# Reading a nanobody interface with a Mycoplasma thioredoxin

The starting design is a 126-residue nanobody modelled against its target, a thioredoxin family protein from Mycoplasma sp. Ms02.

Target: MIKEANEINVDVELSTGRKVLVFYANWCGNCNMYKPVLEEYSAKSGVDVIRANIDTEKELVKQFEVQSIPATFIFENGRRVKNFLGYKPLSELETLNPVEACDICNLAIECYCKQC

Starting nanobody: QVQLQESGGGLVQAGGSLRLSCAASGSVSSIYRMGWYRQAPGKEREFVAGIISESYIDYADSVKGRFTISRDNAKNTVYLQMNSLKPEDTAVYYCAVERYPDGGPVNIFRPNYNYWGQGTQVTVSS

Every structure and binding outcome here is computed, not measured. Numbering runs sequentially along each chain, without an antibody scheme. Residues belong to the nanobody unless assigned to the target.

Tyr32 in CDR1, Ile52 in CDR2 and Val106 in CDR3 gather around target Trp27. In CDR2, Ser53, Ser55 and Tyr56 engage target Ile54, Asp55 and Lys58. In CDR3, Val106 and Ile108 form backbone hydrogen bonds with target Ile69 and Gln67, respectively, while Pro105 rests on target Leu85 and Gly86. This design is the current lead at the outset.

## 1. Positions 104 and 108

Do p.Gly104His and p.Ile108Asn weaken predicted binding? Yes, greatly.

The mutant has no reliable pose. Gly104's backbone bonded to target Asn30, and Ile108 lay against target Ile54, Gln67 and Ser68. Polar asparagine may suit that partly hydrophobic site poorly, though histidine could also contribute.

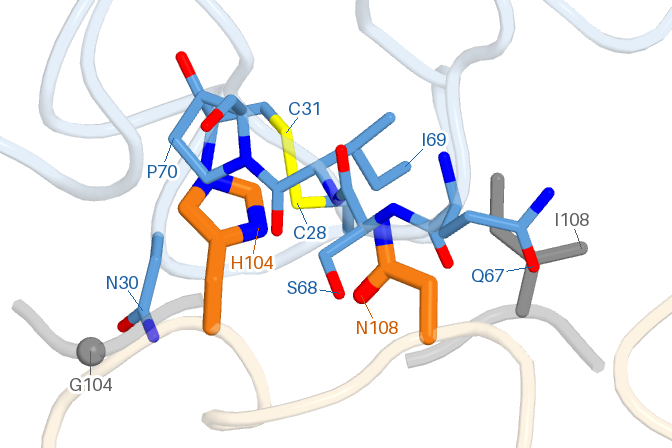
p.Ile108Asn and p.Gly104His overlaid on the earlier pose near target Asn30 and Gln67, with old side chains gray, new ones orange and target residues blue. Each close-up shows one of several predicted models, with close polar atoms joined by dashes; only those that persist from model to model count as bonds in the text.

## 2. Positions 32 and 56

How would you characterise p.Tyr32His with p.Tyr56Arg? Predicted binding is impaired.

Tyr32 contacted target Trp27, while Tyr56 bonded to target Ile54's backbone and leaned on target Lys58. Arginine might repel that lysine, but the new placement is too uncertain to tell.

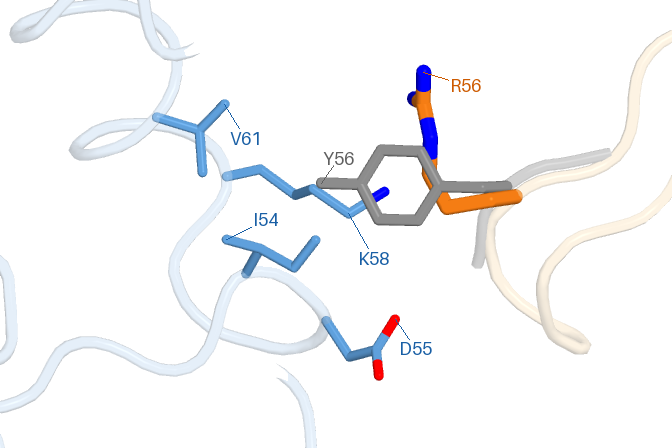
p.Tyr56Arg overlaid on the earlier pose beside target Ile54, Asp55 and Lys58.

## 3. Positions 32 and 104

What is expected of p.Tyr32Asn with p.Gly104Leu? Binding likely falls below the current lead's.

No dependable complex emerges. Asparagine offers target Trp27 little nonpolar surface, and leucine adds grease near polar target Asn30. Either could matter.

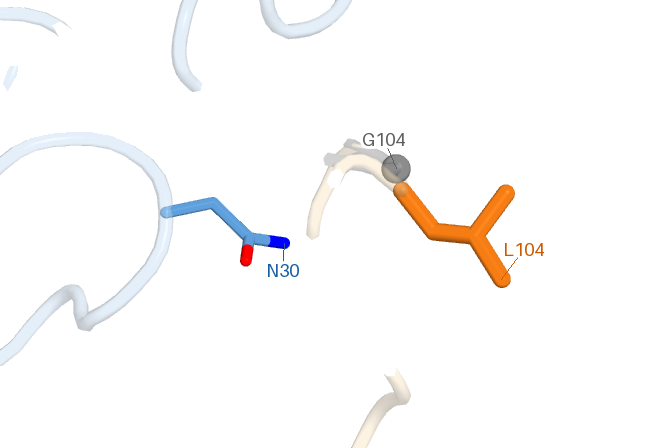
p.Gly104Leu beside target Asn30.

## 4. Positions 56 and 105

Would p.Tyr56Trp and p.Pro105Phe make a weaker binder? Not weaker, just about equivalent in the prediction.

Trp56 trades the hydrogen bond to target Ile54's backbone for one to target Asp55 and reaches target Val61. Phe105 keeps proline's contacts and adds target Ser68. The larger rings fit without evident benefit, and the current lead stays.

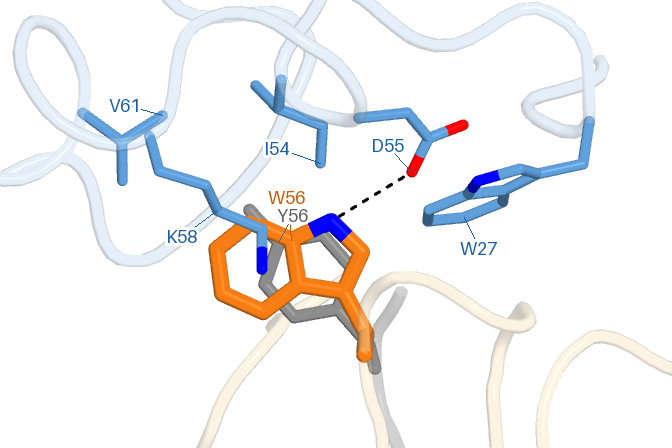
p.Tyr56Trp among target Ile54, Asp55, Lys58 and Val61.

## 5. Positions 55 and 99

How is binding affected by p.Ser55Ala and p.Arg99Ser? It is predicted to suffer.

Alanine lacks the hydroxyl that bonded to target Asp55's backbone. Arg99, in CDR3, had no consistent target contact but might support its loop. With the pose unresolved, neither can be singled out.

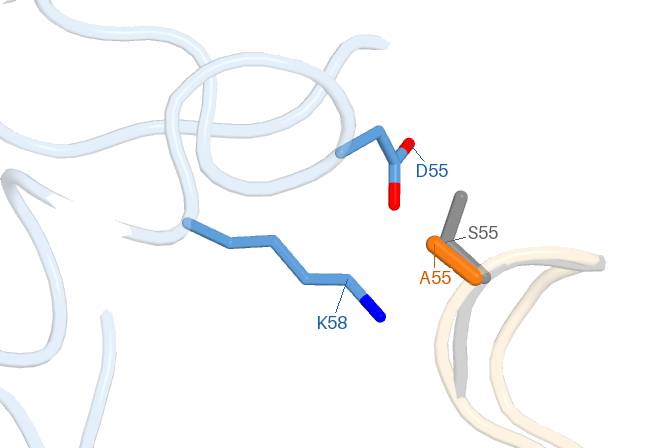
p.Ser55Ala near target Asp55 and Lys58.

## 6. Positions 105 and 109

Where should p.Pro105Trp with p.Phe109Asp stand against the current lead? Likely lower in affinity.

Tryptophan brings bulk where proline met target Leu85, and aspartate puts charge where a ring lay on target Gln67. Either might disturb CDR3, and the model finds no convincing placement.

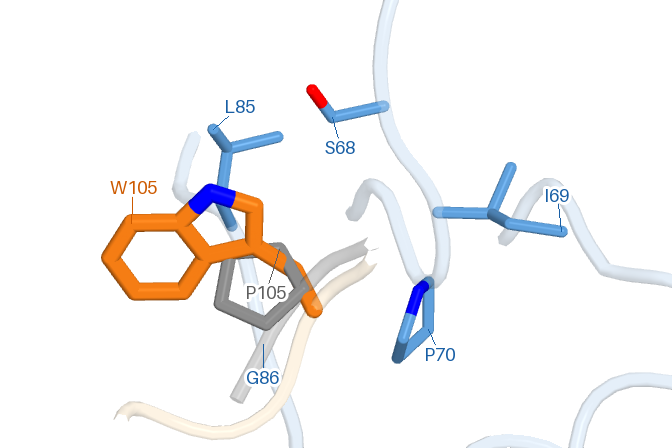
p.Pro105Trp near target Ser68, Leu85 and Gly86.

## 7. Positions 103 and 106

Do p.Gly103Arg and p.Val106Gly cost affinity? Yes, the predicted loss is large.

The pose becomes uncertain. Gly103 only grazed target Asn30 and Tyr87, whereas Val106 bridged target Trp27 and Ile69. Removing valine's side chain plausibly leaves a gap and loosens the backbone pairing, although arginine's share is unknown.

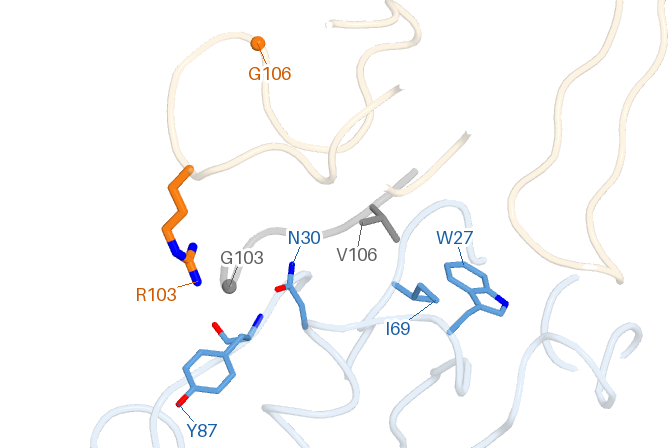
p.Val106Gly and p.Gly103Arg overlaid on the earlier pose near target Trp27, Asn30 and Ile69.

## 8. Positions 53 and 108

How would you describe the effect of p.Ser53Asn and p.Ile108Ser? Modelled binding is severely impaired.

Ser53 bonded to target Asp55, a geometry that longer asparagine may miss. Ser108 cannot offer isoleucine's nonpolar bulk to target Ile54. No trustworthy pose is available to check either idea.

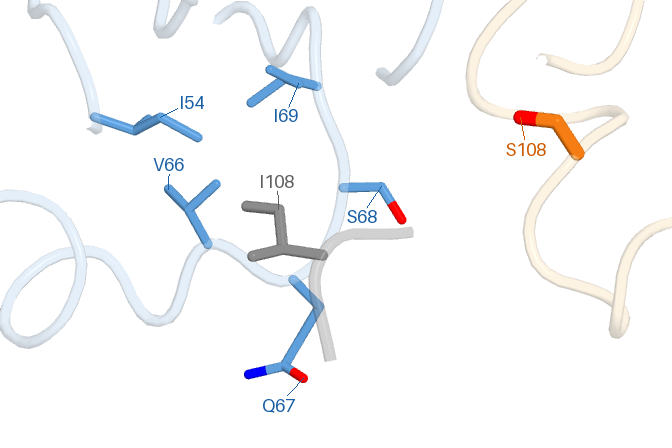
p.Ile108Ser overlaid on the earlier pose near target Ile54, Gln67 and Ser68.

## 9. Positions 32 and 52

What should p.Tyr32Val and p.Ile52Leu do relative to the current lead? Binding is likely much improved, and both are carried forward.

Val32 only brushes target Trp27, while Leu52 maintains packing on it. Ile108 additionally reaches target Val66. A smaller residue beside a reshaped one may let the nanobody settle better, but the credit belongs to the pair.

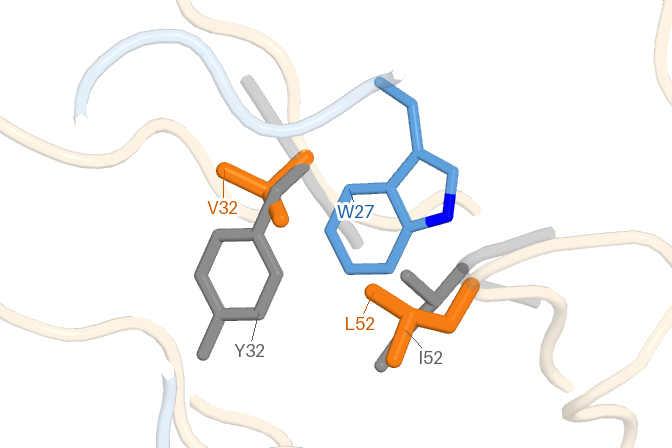
p.Ile52Leu and p.Tyr32Val around target Trp27.

## 10. Positions 55 and 104

Is the binder weaker with p.Ser55Ala and p.Gly104Glu? It is predicted to be stronger, in fact, and becomes the current lead.

Ala55 gives up serine's hydrogen bond but retains packing on target Asp55 and its backbone bond to target Lys58. Glu104 preserves the backbone bond to target Asn30. These contacts do not explain the gain. Alanine also appeared in mutant 5, so its company evidently matters.

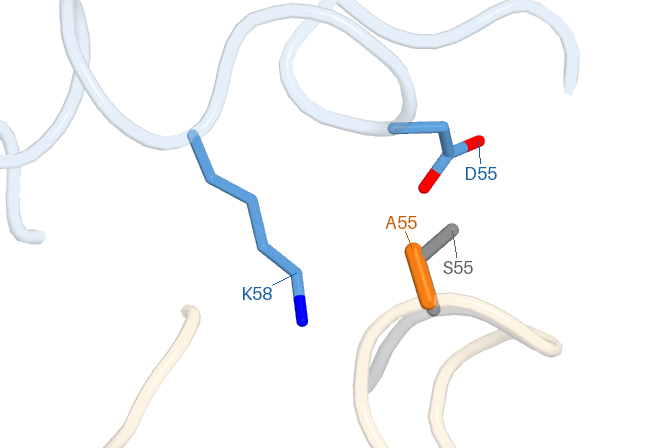
p.Ser55Ala beside target Asp55 and Lys58.

## 11. Positions 105 and 108

How does binding respond to p.Pro105Leu and p.Ile108Val? It is predicted to drop sharply.

Leu105 touches target Gly86 as well as Leu85. Val108 keeps its backbone pairing but loses target Val66. Asn107 gains a hydrogen bond to target Ser68, while Glu104 loses its bond to target Asn30. Valine may be too short, or removing proline may relax the loop.

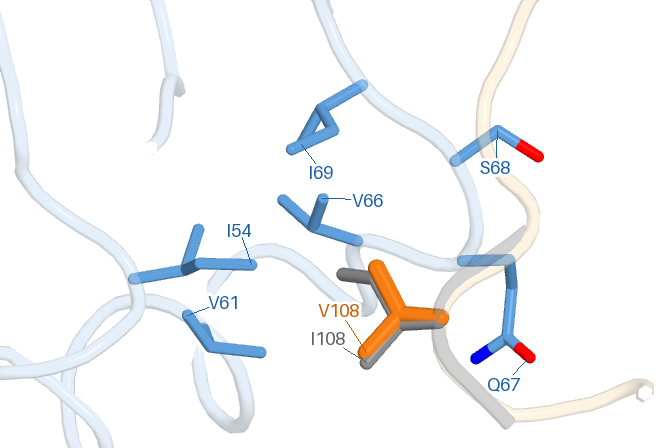
p.Ile108Val near target Ile54, Val66 and Gln67.

## 12. Positions 52 and 55

How should p.Leu52Val with p.Ala55Ser compare with the current lead? Binding is likely far poorer.

No credible pose results. Serine, restored beside target Asp55, was compatible with mutant 9, so suspicion falls on valine being too short for target Trp27. Glu104 has arrived since then, however, so the comparison is imperfect.

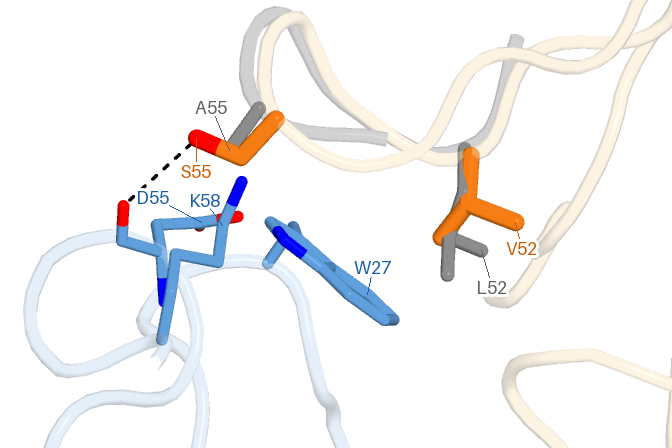
p.Ala55Ser and p.Leu52Val near target Trp27, Asp55 and Lys58.

## 13. Positions 102 and 107

Will p.Asp102Tyr and p.Asn107Ser weaken binding? No, it is predicted to stay about the same.

Asp102 skimmed target Asn30, whereas Tyr102 lies against target Met33. Ser107, like asparagine, scarcely meets target Gln67 and Ser68. These CDR3 positions seem tolerant, and neither mutation is kept.

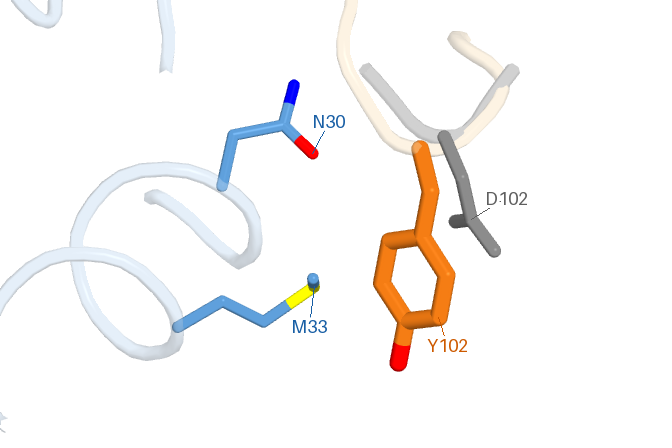
p.Asp102Tyr near target Asn30 and Met33.

## 14. Positions 100 and 103

How would you characterise p.Tyr100Val with p.Gly103His? Predicted binding is improved, making this the current lead.

Neither residue at CDR3 position 100 steadily contacts the target. His103 loses the backbone bond Gly103 had to target Asn30 and only brushes target Asn30 and Met33. Glu104's bond also goes. Instead, Asp102 packs against target Gly29 and bonds through backbone atoms with target Asn30, suggesting that the loop sits better against this helix.

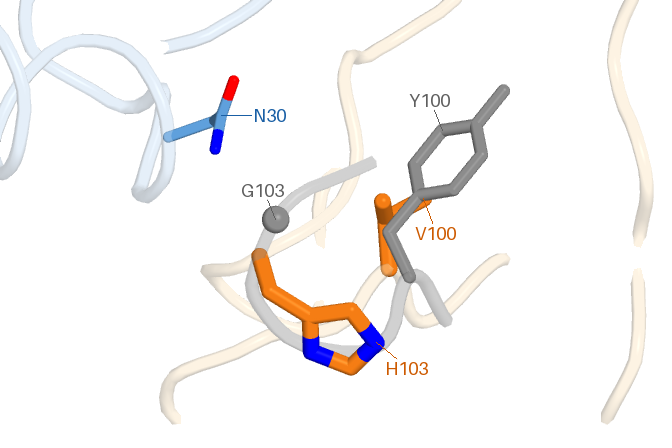
p.Gly103His and p.Tyr100Val with target Asn30.

## 15. Positions 32 and 108

What is expected of p.Val32Lys and p.Ile108Ser against the current lead? Binding is likely much worse.

The mutant cannot be placed reliably. In this lead, Val32 packs against target Trp27, and Ile108 against target Ile54, Val66, Gln67 and Ile69. Introducing charge at one site and a small polar group at the other probably erodes hydrophobic packing.

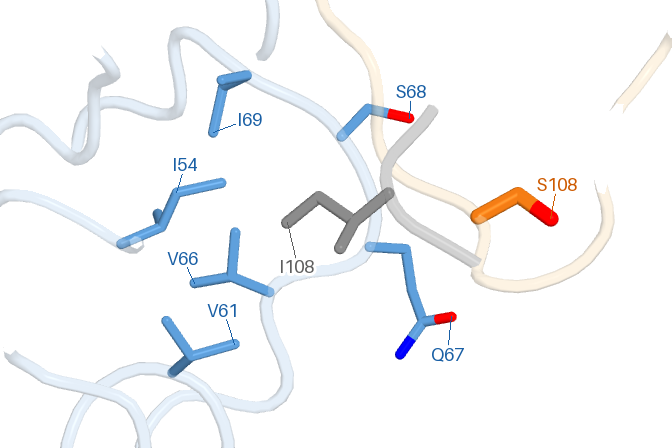
p.Ile108Ser overlaid on the earlier pose among target Ile54, Val66, Gln67 and Ile69.

## 16. Positions 56 and 105

Do p.Tyr56Leu and p.Pro105His make a weaker binder? Yes, a far weaker one by prediction.

Leu56 loses tyrosine's hydrogen bond and its packing on target Ile54 and Lys58, leaving only glancing contacts. His105 keeps target Leu85 and bonds to target Ser68, but Asn107 loses its own bond there. Since two aromatic replacements were tolerated in mutant 4, losing the ring at 56 is a plausible cause.

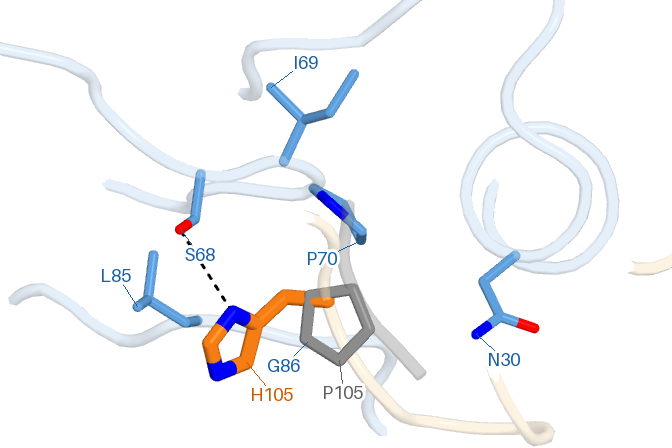
p.Pro105His near target Ser68 and Leu85.

## 17. Positions 56 and 106

What is the outcome of p.Tyr56Phe with p.Val106Leu? Computed binding is impaired.

Phe56 keeps its packing but lacks the hydroxyl that bonded to target Ile54's backbone. Leu106 retains its contacts and adds packing on target Ile69. His103 gains a backbone bond to target Asn30, but Val32 loses target Trp27 and Asn107 its bond to target Ser68. The missing hydroxyl or crowding by leucine could be responsible.

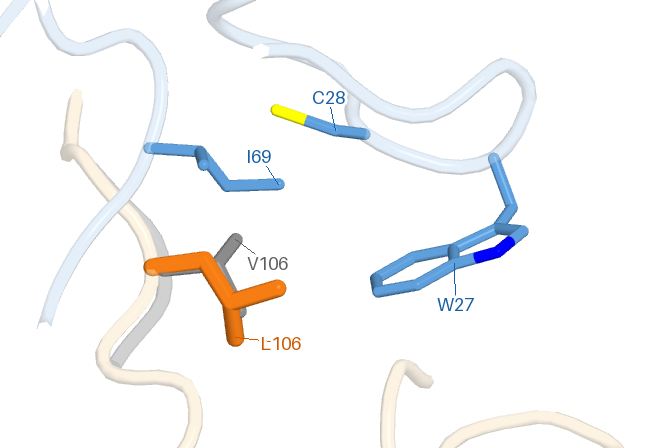
p.Val106Leu near target Trp27 and Ile69.

## What the predictions favor

The best design is mutant 14, carrying p.Tyr32Val, p.Ile52Leu, p.Ser55Ala, p.Tyr100Val, p.Gly103His and p.Gly104Glu. Its interface is confidently modelled, and its predicted binding far exceeds the starting design's.

Final nanobody: QVQLQESGGGLVQAGGSLRLSCAASGSVSSIVRMGWYRQAPGKEREFVAGILSEAYIDYADSVKGRFTISRDNAKNTVYLQMNSLKPEDTAVYYCAVERVPDHEPVNIFRPNYNYWGQGTQVTVSS

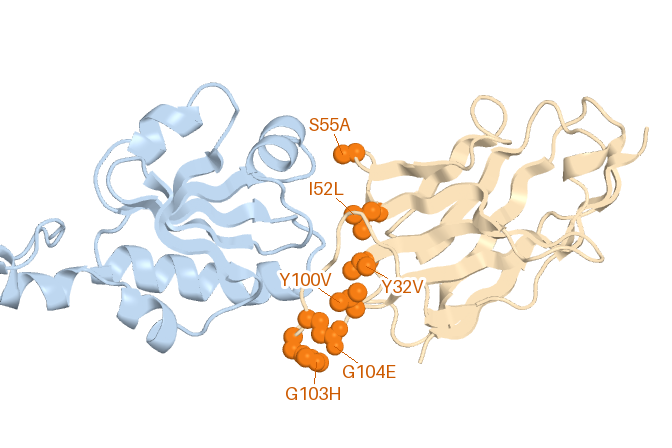
The final complex, with the target pale blue, the nanobody pale orange and side chains that differ from the start as orange spheres.

The predictions favor aliphatic Val32, Leu52 and Val106 around target Trp27, and Ile108 against target Ile54, Val66 and Ile69, with the backbones of 106 and 108 paired to the target loop. At 56 they favor an aromatic hydrogen-bond donor, with small Ser53 and Ala55 beside target Asp55. Pro105 and Phe109 complete the packing on target Leu85 and Gln67. Near target Asn30, backbone placement appears more important than added side-chain contacts.

Because mutations came in pairs, individual assignments remain inferences. Still, the predictions discourage shortening 52, 106 or 108, placing strongly polar or charged residues at 32 or 108, and removing the ring at 56.